# Side chains at a nanobody interface with a bacterial ABM domain

A methionine at the end of a helix sits in the middle of this binding site, among leucines, phenylalanines and helical stretches rich in glycine and alanine. The target is a bacterial ABM domain-containing protein, and the binder is a nanobody of 115 residues. All structures and changes in binding here come from computation, not measurement.

Target sequence: MKDQEITVVYKWTAKAEKGNELKAIYEQVEKQMKENEPGALRVDCFFNESTGVLLVLDLFKDSDALGFHLGTTAAGHFPELLQIAQPGPFLFCGEVPEQLQQAAIGMGLDATFAPKAFGFERSIV

Starting binder sequence: QLQLVESGGGLVQAGGSMRLSCAASRNVYPLQMGWHRQAPGKQRELVAKIWFGYPDYADSVKGRFTISRDNTKNTVYLQMNSLKVEDTAVYYCAARVIMRAEDYWGQGTQVTVSS

Predicted structure:
């Protein structure tokens, strides 16, 4: 059910000369999500060569899928990412339980949480 | 400021089971908790970790070891089943603030698996 879906929009900004390494690490993150996280419904990575910014959009089917990602694939890669890039912000869109919000904040993420207020999705027949 | 105290170690026969506990001096709810081990002459290695309610395991222990936590008791557990002689090591509890690379360590508890 789509009303449980959570979108996370976030960025990593590569340190000097680390853009290719950042992209390579995120290719591995995407691969692990695709192989190990059936609740990760969509992952899009966008890279700006001139700024070194990797902008990421993750779509999770629900908060359990989000929590699983944070606790497994994300936690496994954050230490190496921190060596080569600046994290955040992390924008969590959807209904994230308060306990998971506090855990993400306690993990050290620069996190903002907002439940859905309104919107639409266009269907193609 | 955060203190971690391991318990439950000792001597066990191969094929046996043992449960380790790690008591934290304060709430560790948002931290990644983990168990590492160091066998004689070897480097310390990750065994299992858990964040929130999502565990992850080293390949060598998958299916045999289970990490869990009870946040009401500020305690993390490692259930070790089907123990092998090669599981013999000092087991350390660790806590980490992932995005700040701050690690807290217990003093360790000896696990000895006899054939």
């Amino acid at each position: 059910m789509k009303d449980q879906e959570i979108t996370v929009v976030y960025k990593w900004t590569a340190k000097a000369e680390k853009g290719n390494e950042l992209k390579a690490i995120y290719e591995q993150v995407e691969k692990q999500m695709k192989e190990n996280e059936p609740g990760a419904l969509r992952v899009d990575c966008f890279f700006n060569e001139s700024t070194g910014v990797l902008l990421v959009l993750d779509l999770f089917k629900d908060s359990d899928a989000l929590g699983f990602h944070l606790g497994t694939t994300a936690a496994g890669h954050f230490p190496e990412l921190l060596q080569i890039a600046q994290p955040g912000p992390f924008l969590f869109c959807g209904e994230v339980p308060e306990q998971l919000q506090q855990a993400a904040i306690g993990m050290g993420l620069d996190a903002t949480f907002a439940p859905k207020a309104f919107g639409f999705e266009r269907s193609i027949v | 400021q955060l203190q971690l105290v391991e318990s439950g170690g000792g001597l066990v026969q191969a094929g046996g089971s043992m449960r380790l506990s790690c008591a934290a001096s304060r709430n560790v709810y948002p931290l990644q908790m983990g168990w590492h081990r160091q066998a004689p002459g070897k480097q310390r290695e990750l065994v299992a970790k858990i964040w929130f309610g999502y565990p992850d395991y080293a390949d060598s222990v998958k299916g045999r070891f289970t990490i869990s936590r009870d946040n009401t008791k500020n305690t993390v557990y490692l259930q070790m089943n089907s123990l092998k002689v090669e599981d013999t090591a000092v087991y350390y509890c660790a806590a980490r603030v992932i995005m700040r690379a701050e690690d807290y360590w217990g003093q360790g508890t000896q696990v000895t698996v006899s054939s």

Residues are numbered sequentially along each chain, not by an antibody scheme. The starting binder meets the target through Tyr29 and Pro30 in its CDR1 loop, Trp51, Phe52 and Tyr54 in CDR2, and Ile98 and Met99 in CDR3. Each round alters the parent sequence, meaning the best binder so far, and is judged against it.

## Round 1: methionine 99 to tyrosine

For binding, is tyrosine here one to keep or toss?

Result: Toss; predicted binding worsens. Binder Met99 nestles among the target's Phe78, Leu82, Pro87, Met107, Gly108 and Leu109, and its backbone hydrogen-bonds to that of Met107. The tyrosine variant cannot be placed reliably. A rigid ring with a polar tip probably suits this greasy pocket less well than a flexible chain does.

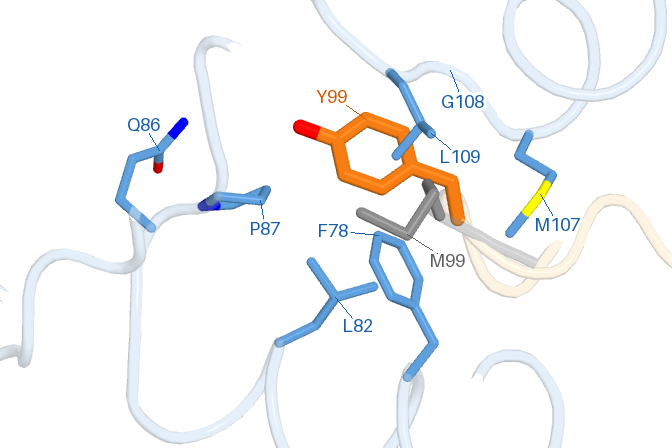
Methionine 99 to tyrosine, with the old side chain gray, the new one orange, and target residues including Phe78, Leu82 and Met107 blue. Only one of the repeated predictions is pictured each time, with dashes for its possible hydrogen bonds; some don't hold up in repeat predictions, and the text doesn't count them.

## Round 2: proline 30 to serine

Does serine here weaken the interaction with the target?

Result: No, the predicted interaction tightens greatly, and Ser30 enters the parent sequence. Proline rests on target Gly106, while serine reaches Ala103 as well. Binder Tyr54, previously bonded to the backbone of target Asp64, gains a hydrogen bond to its side chain. Removing proline's constraint may let the binder settle more closely.

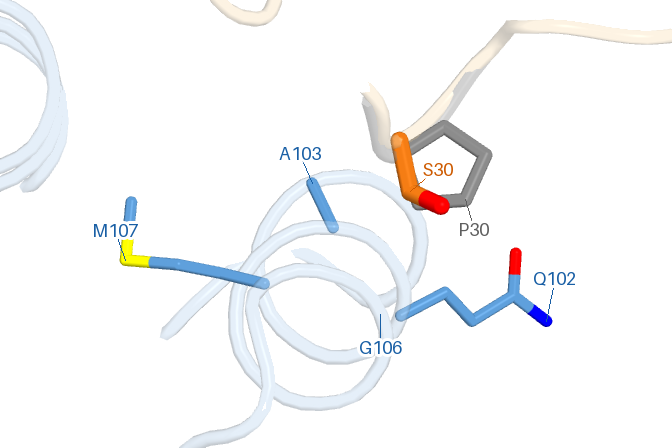
Proline 30 to serine, beside target Ala103 and Gly106.

## Round 3: tyrosine 54 to phenylalanine

Could you say whether this substitution is favourable for binding?

Result: No, it is predicted to be highly unfavourable. Tyr54 hydrogen-bonds to target Asp64 and lies against Gly67 and Phe68. Phenylalanine lacks the hydroxyl and sits instead on target Ala75 and Gly76, which suggests that the hydrogen bond helps hold the binder in position.

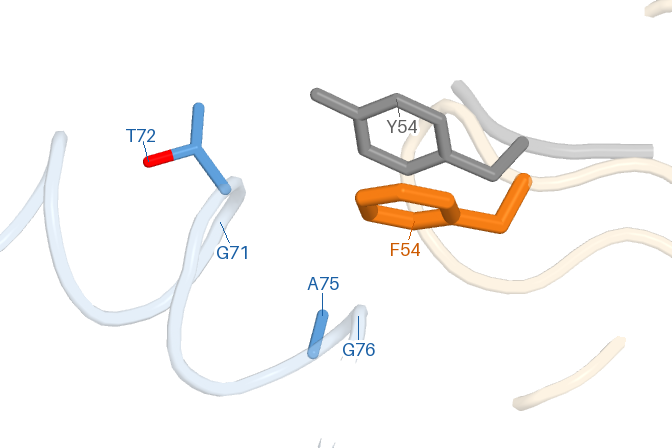
Tyrosine 54 to phenylalanine near target Ala75 and Gly76, with the old binder laid onto the new pose.

## Round 4: lysine 49 to arginine

Would arginine here tighten or loosen the grip on the target?

Result: It tightens the modelled grip, and Arg49 is carried forward. Lysine grazes target Ala75 and Gly76, and arginine grazes Thr72 and Gly76. Both are positively charged, and such faint contacts do not explain the gain.

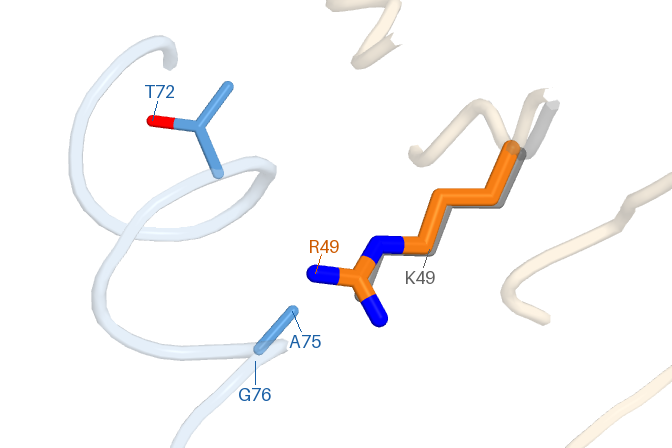
Lysine 49 to arginine, with target Thr72, Ala75 and Gly76.

## Round 5: tryptophan 51 to leucine, isoleucine 98 to leucine, arginine 100 to glycine

Do these substitutions leave binding unchanged?

Result: No, predicted binding falls sharply. Trp51 spans target Leu70, Gly71, Leu100, Ala103, Ala104 and Met107, whereas Leu51 retains only Gly71. Leu98 keeps isoleucine's contacts and adds target Pro79, and Gly100 gives up a light touch on Leu82. The hydrogen bonds from binder Tyr29 and Tyr54 also vanish. Losing the large ring is a plausible cause, though this round does not isolate it.

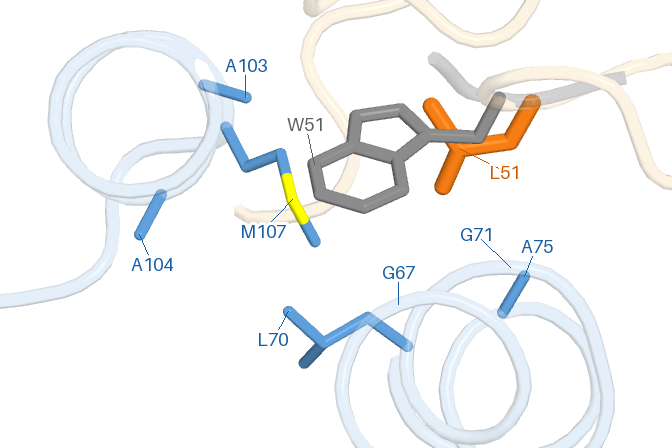
Tryptophan 51 to leucine, with target residues including Leu70, Gly71 and Met107.

## Round 6: tyrosine 29 to histidine, proline 55 to asparagine, isoleucine 98 to tryptophan

Is this variant a better binder, a worse one, or equivalent?

Result: A far worse binder, by prediction. In the parent sequence, Tyr29 hydrogen-bonds to the backbone of target Gln99, Pro55 brushes Thr72, and Ile98 fits against Ala75, Phe78 and Met107. No dependable arrangement emerges for the variant. Tryptophan may be too bulky at 98, but the other substitutions could share the blame.

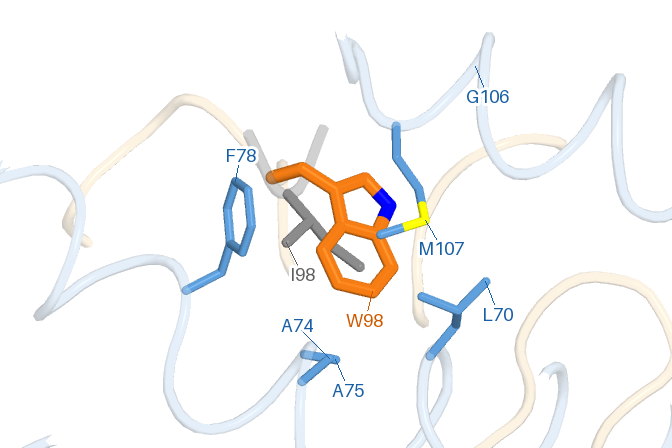
Isoleucine 98 to tryptophan, near target Ala75, Phe78 and Met107.

## Round 7: tyrosine 29 to glutamate, serine 30 to phenylalanine, methionine 99 to valine

Keep or toss this combination?

Result: Toss; computed binding is much worse. Glu29 loses tyrosine's hold on target Gln99 and Ala103, and Phe30 trades Gly106 for Gln102. Val99 preserves the backbone hydrogen bond but no longer reaches target Leu82, Pro87 or Leu109, while binder Trp51 loses Ala104. An underfilled pocket and a disturbed CDR1 may both contribute.

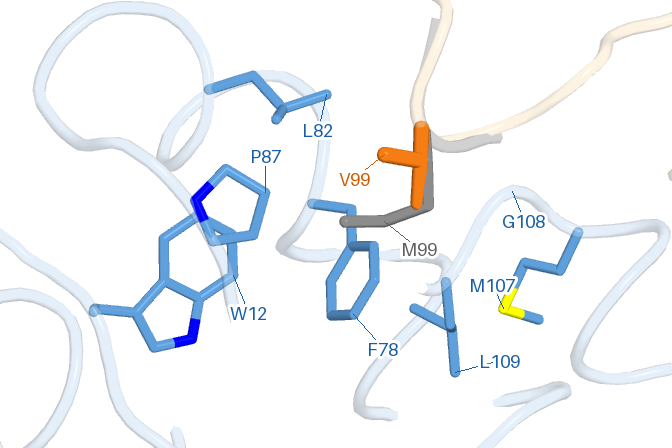
Methionine 99 to valine, with target residues including Phe78, Leu82, Pro87 and Leu109.

## Round 8: tyrosine 54 to arginine

Does arginine here weaken the interaction?

Result: Yes, the predicted interaction weakens severely. Arginine could in principle pair with target Asp64, yet the variant finds no convincing position. Tyrosine probably suits the spot because it combines a hydrogen bond to Asp64 with a flat ring against Gly67 and Phe68.

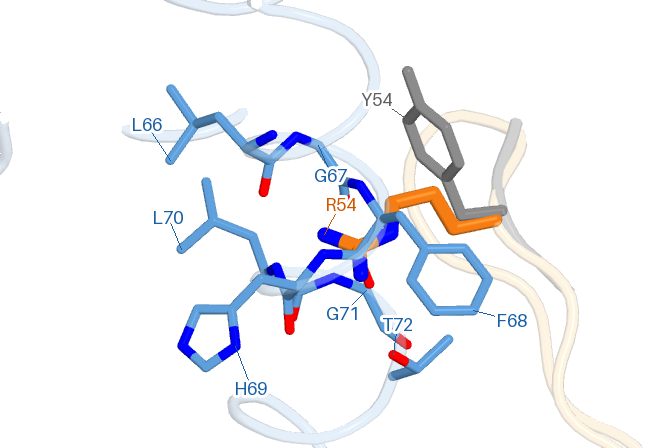
Tyrosine 54 to arginine, laid onto the earlier design's pose near target Gly67 and Phe68.

## Round 9: arginine 96 to threonine

Is threonine here a favourable change for binding?

Result: It is predicted to be neutral, and the parent sequence keeps Arg96. Arginine only skims target Pro79, and threonine makes no lasting contact. Binder Tyr29 also slips off target Ala103, apparently at little cost.

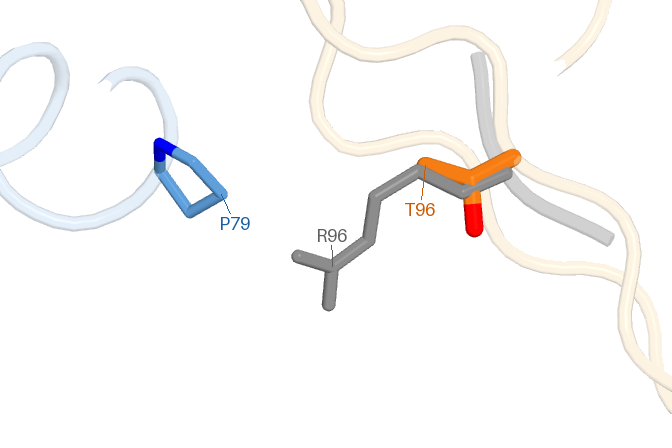
Arginine 96 to threonine, beside target Pro79.

## Round 10: tyrosine 29 to serine, tyrosine 54 to valine, methionine 99 to histidine

Would these substitutions tighten or loosen the grip?

Result: They loosen the modelled grip greatly. They replace the side chains that meet target Gln99, Asp64 and the pocket around Leu82, and the variant's placement is uncertain. With every binding loop altered, the loss cannot be assigned to one position.

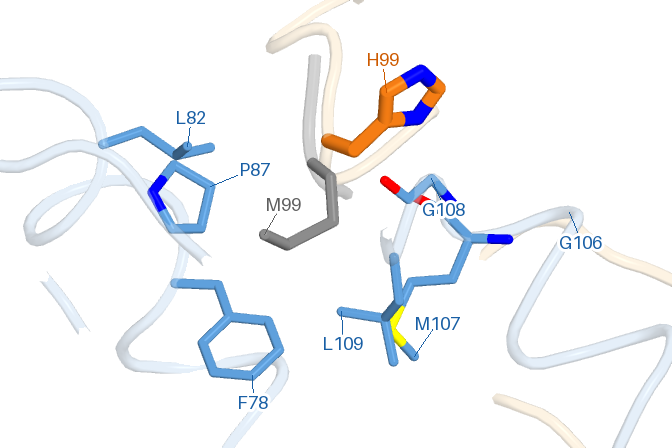
Methionine 99 to histidine, laid onto the earlier design's pose among target Phe78, Leu82 and Met107.

## Round 11: arginine 100 to tyrosine

Does tyrosine here leave binding unchanged?

Result: No, computed binding drops steeply. Binder Arg100 makes only glancing contact with target Leu82, yet the variant yields no trustworthy complex. The contacts do not account for so large an effect.

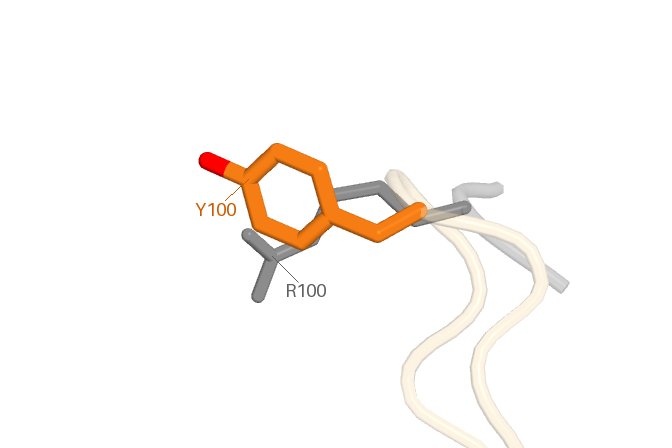
Arginine 100 to tyrosine, laid onto the earlier design's pose, with no target residue close enough to draw.

## Round 12: tryptophan 51 to valine

Does valine here give a better, worse or equivalent binder?

Result: A worse binder is predicted. Valine touches only target Gly71 and Ala75, whereas tryptophan bridges the helices carrying Leu70 and Met107. Binder Phe52 shifts from Gln99 and Leu100 onto Leu70, Gly71 and Met107, perhaps partly filling the vacancy, and binder Tyr29 loses its hydrogen bond.

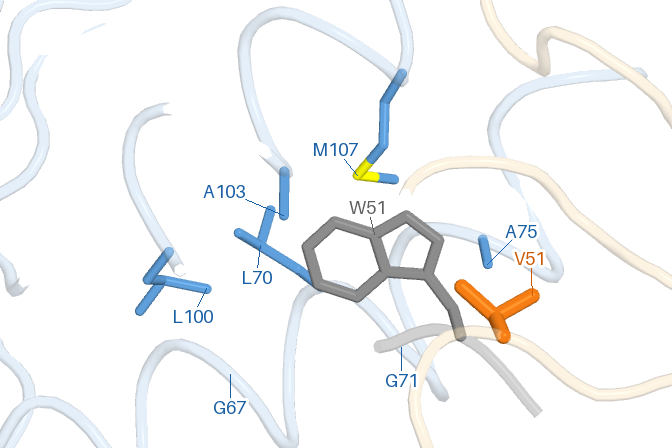
Tryptophan 51 to valine, with target residues including Leu70, Gly71, Ala75 and Met107.

## Round 13: tyrosine 29 to phenylalanine, glutamine 32 to leucine, glutamate 102 to leucine

As far as binding goes, keep or toss this set?

Result: Keep; predicted binding improves, and all three join the parent sequence. Phe29 forfeits the hydrogen bond but lies against target Gln102 as well as Gln99 and Ala103. Leu32 rests on target Ala75, which glutamine only brushes. Binder position 102 has no stable contact before or after. Added nonpolar packing may explain the gain, but no single substitution can be credited.

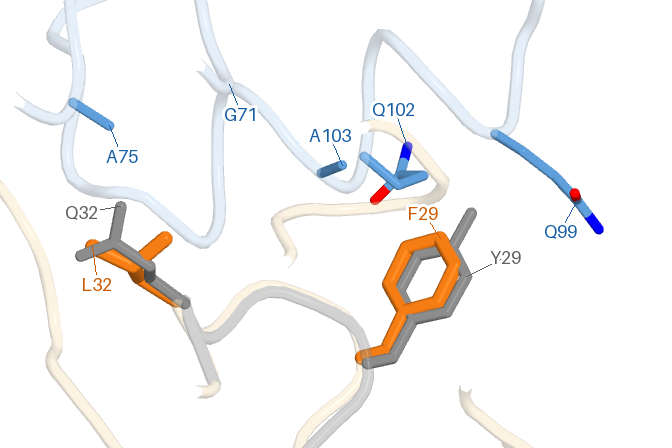
Tyrosine 29 to phenylalanine and glutamine 32 to leucine, with target Gly71, Ala75, Gln99, Gln102 and Ala103.

## Round 14: leucine 32 to tryptophan

Does tryptophan here weaken the interaction?

Result: Yes, the computed interaction is weaker. Both side chains meet target Ala75, so the contacts alone do not explain the loss. The larger ring gains no new partner and may be harder to accommodate.

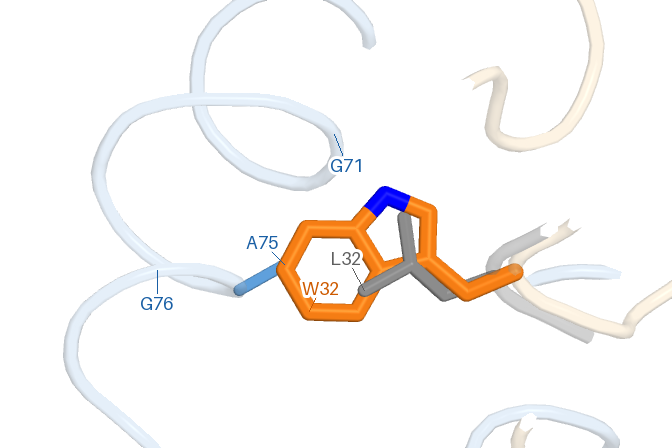
Leucine 32 to tryptophan, beside target Gly71, Ala75 and Gly76.

## Round 15: serine 30 to alanine

Would you call alanine here favourable for binding?

Result: Neither favourable nor harmful in the prediction, so Ser30 stays. Both residues sit against target Ala103 and Gly106. The hydroxyl seems dispensable, suggesting that serine's earlier advantage lies in being small and free of proline's ring.

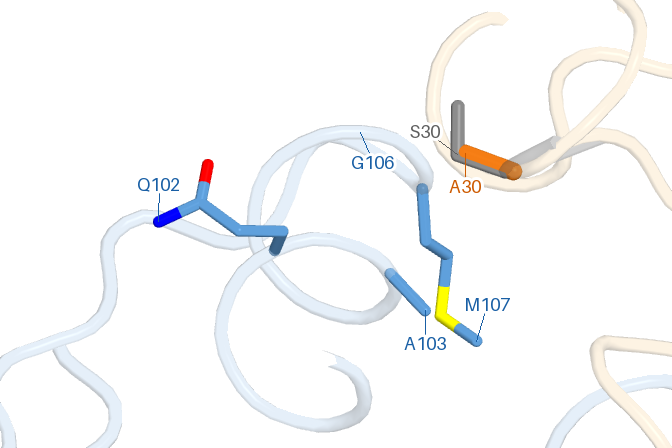
Serine 30 to alanine, beside target Ala103 and Gly106.

## Round 16: tyrosine 54 to arginine, aspartate 56 to tyrosine, arginine 100 to methionine

Would this combination tighten or loosen the grip?

Result: It is expected to loosen it greatly. In the parent sequence, Tyr54 bonds to target Asp64, Asp56 leans on Thr72, and Arg100 has no persistent partner. The variant cannot be positioned with confidence. Arginine at 54 is very damaging alone and may suffice to explain this, leaving the other effects unknown.

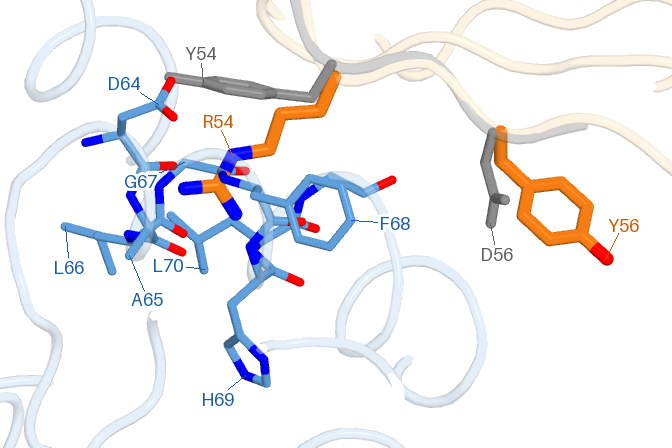
Tyrosine 54 to arginine and aspartate 56 to tyrosine, laid onto the earlier design's pose near target Asp64, Gly67 and Phe68.

## Round 17: phenylalanine 52 to aspartate

Does aspartate here leave binding unchanged?

Result: No, predicted binding goes down. Phe52 covers target Gln99, Leu100 and Ala103. Aspartate keeps Ala103 and hydrogen-bonds to Gln99 but loses Leu100. The new bond probably cannot repay the lost packing and the cost of partly burying a charge.

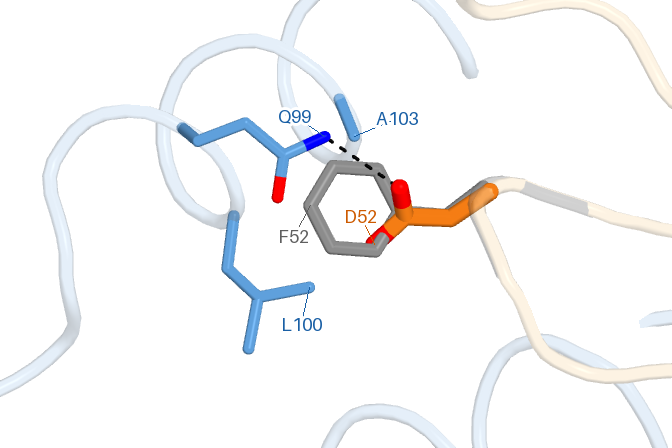
Phenylalanine 52 to aspartate, with target Gln99, Leu100 and Ala103.

## The resulting design

The best design in the series is the variant from round 13, predicted to bind far better than the start. It carries proline 30 to serine, lysine 49 to arginine, tyrosine 29 to phenylalanine, glutamine 32 to leucine and glutamate 102 to leucine, and its interface is modelled with confidence.

Final binder sequence: QLQLVESGGGLVQAGGSMRLSCAASRNVFSLLMGWHRQAPGKQRELVARIWFGYPDYADSVKGRFTISRDNTKNTVYLQMNSLKVEDTAVYYCAARVIMRALDYWGQGTQVTVSS

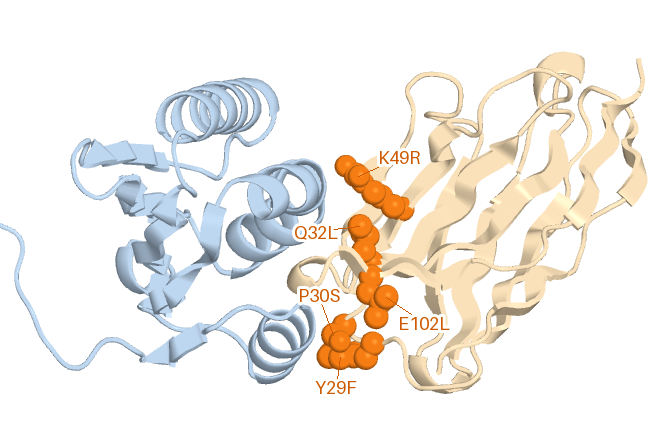
The whole final complex, with the target pale blue, the binder pale orange and the side chains that differ from the start as orange spheres.

## What this target wants from a binder

The predictions favour a largely nonpolar interface around target Met107. On the binder, that means a broad tryptophan at 51 to bridge the helices, phenylalanine beside it at 52, and a flexible methionine at 99 to fill the pocket, with Ile98 alongside. Position 54 does best with tyrosine, which offers both a ring for packing and a hydroxyl for target Asp64.

At the edges, the predictions favour serine or alanine at binder position 30 and arginine over lysine at 49. Phe29, Leu32 and Leu102 are favoured as a group, and position 96 tolerates threonine.

They argue against proline at 30, tryptophan at 32, a small side chain at 51, aspartate at 52, phenylalanine or arginine at 54, and tyrosine at 99. Tyrosine at 100 is also strongly disfavoured, so a position with little direct contact is not necessarily free to change.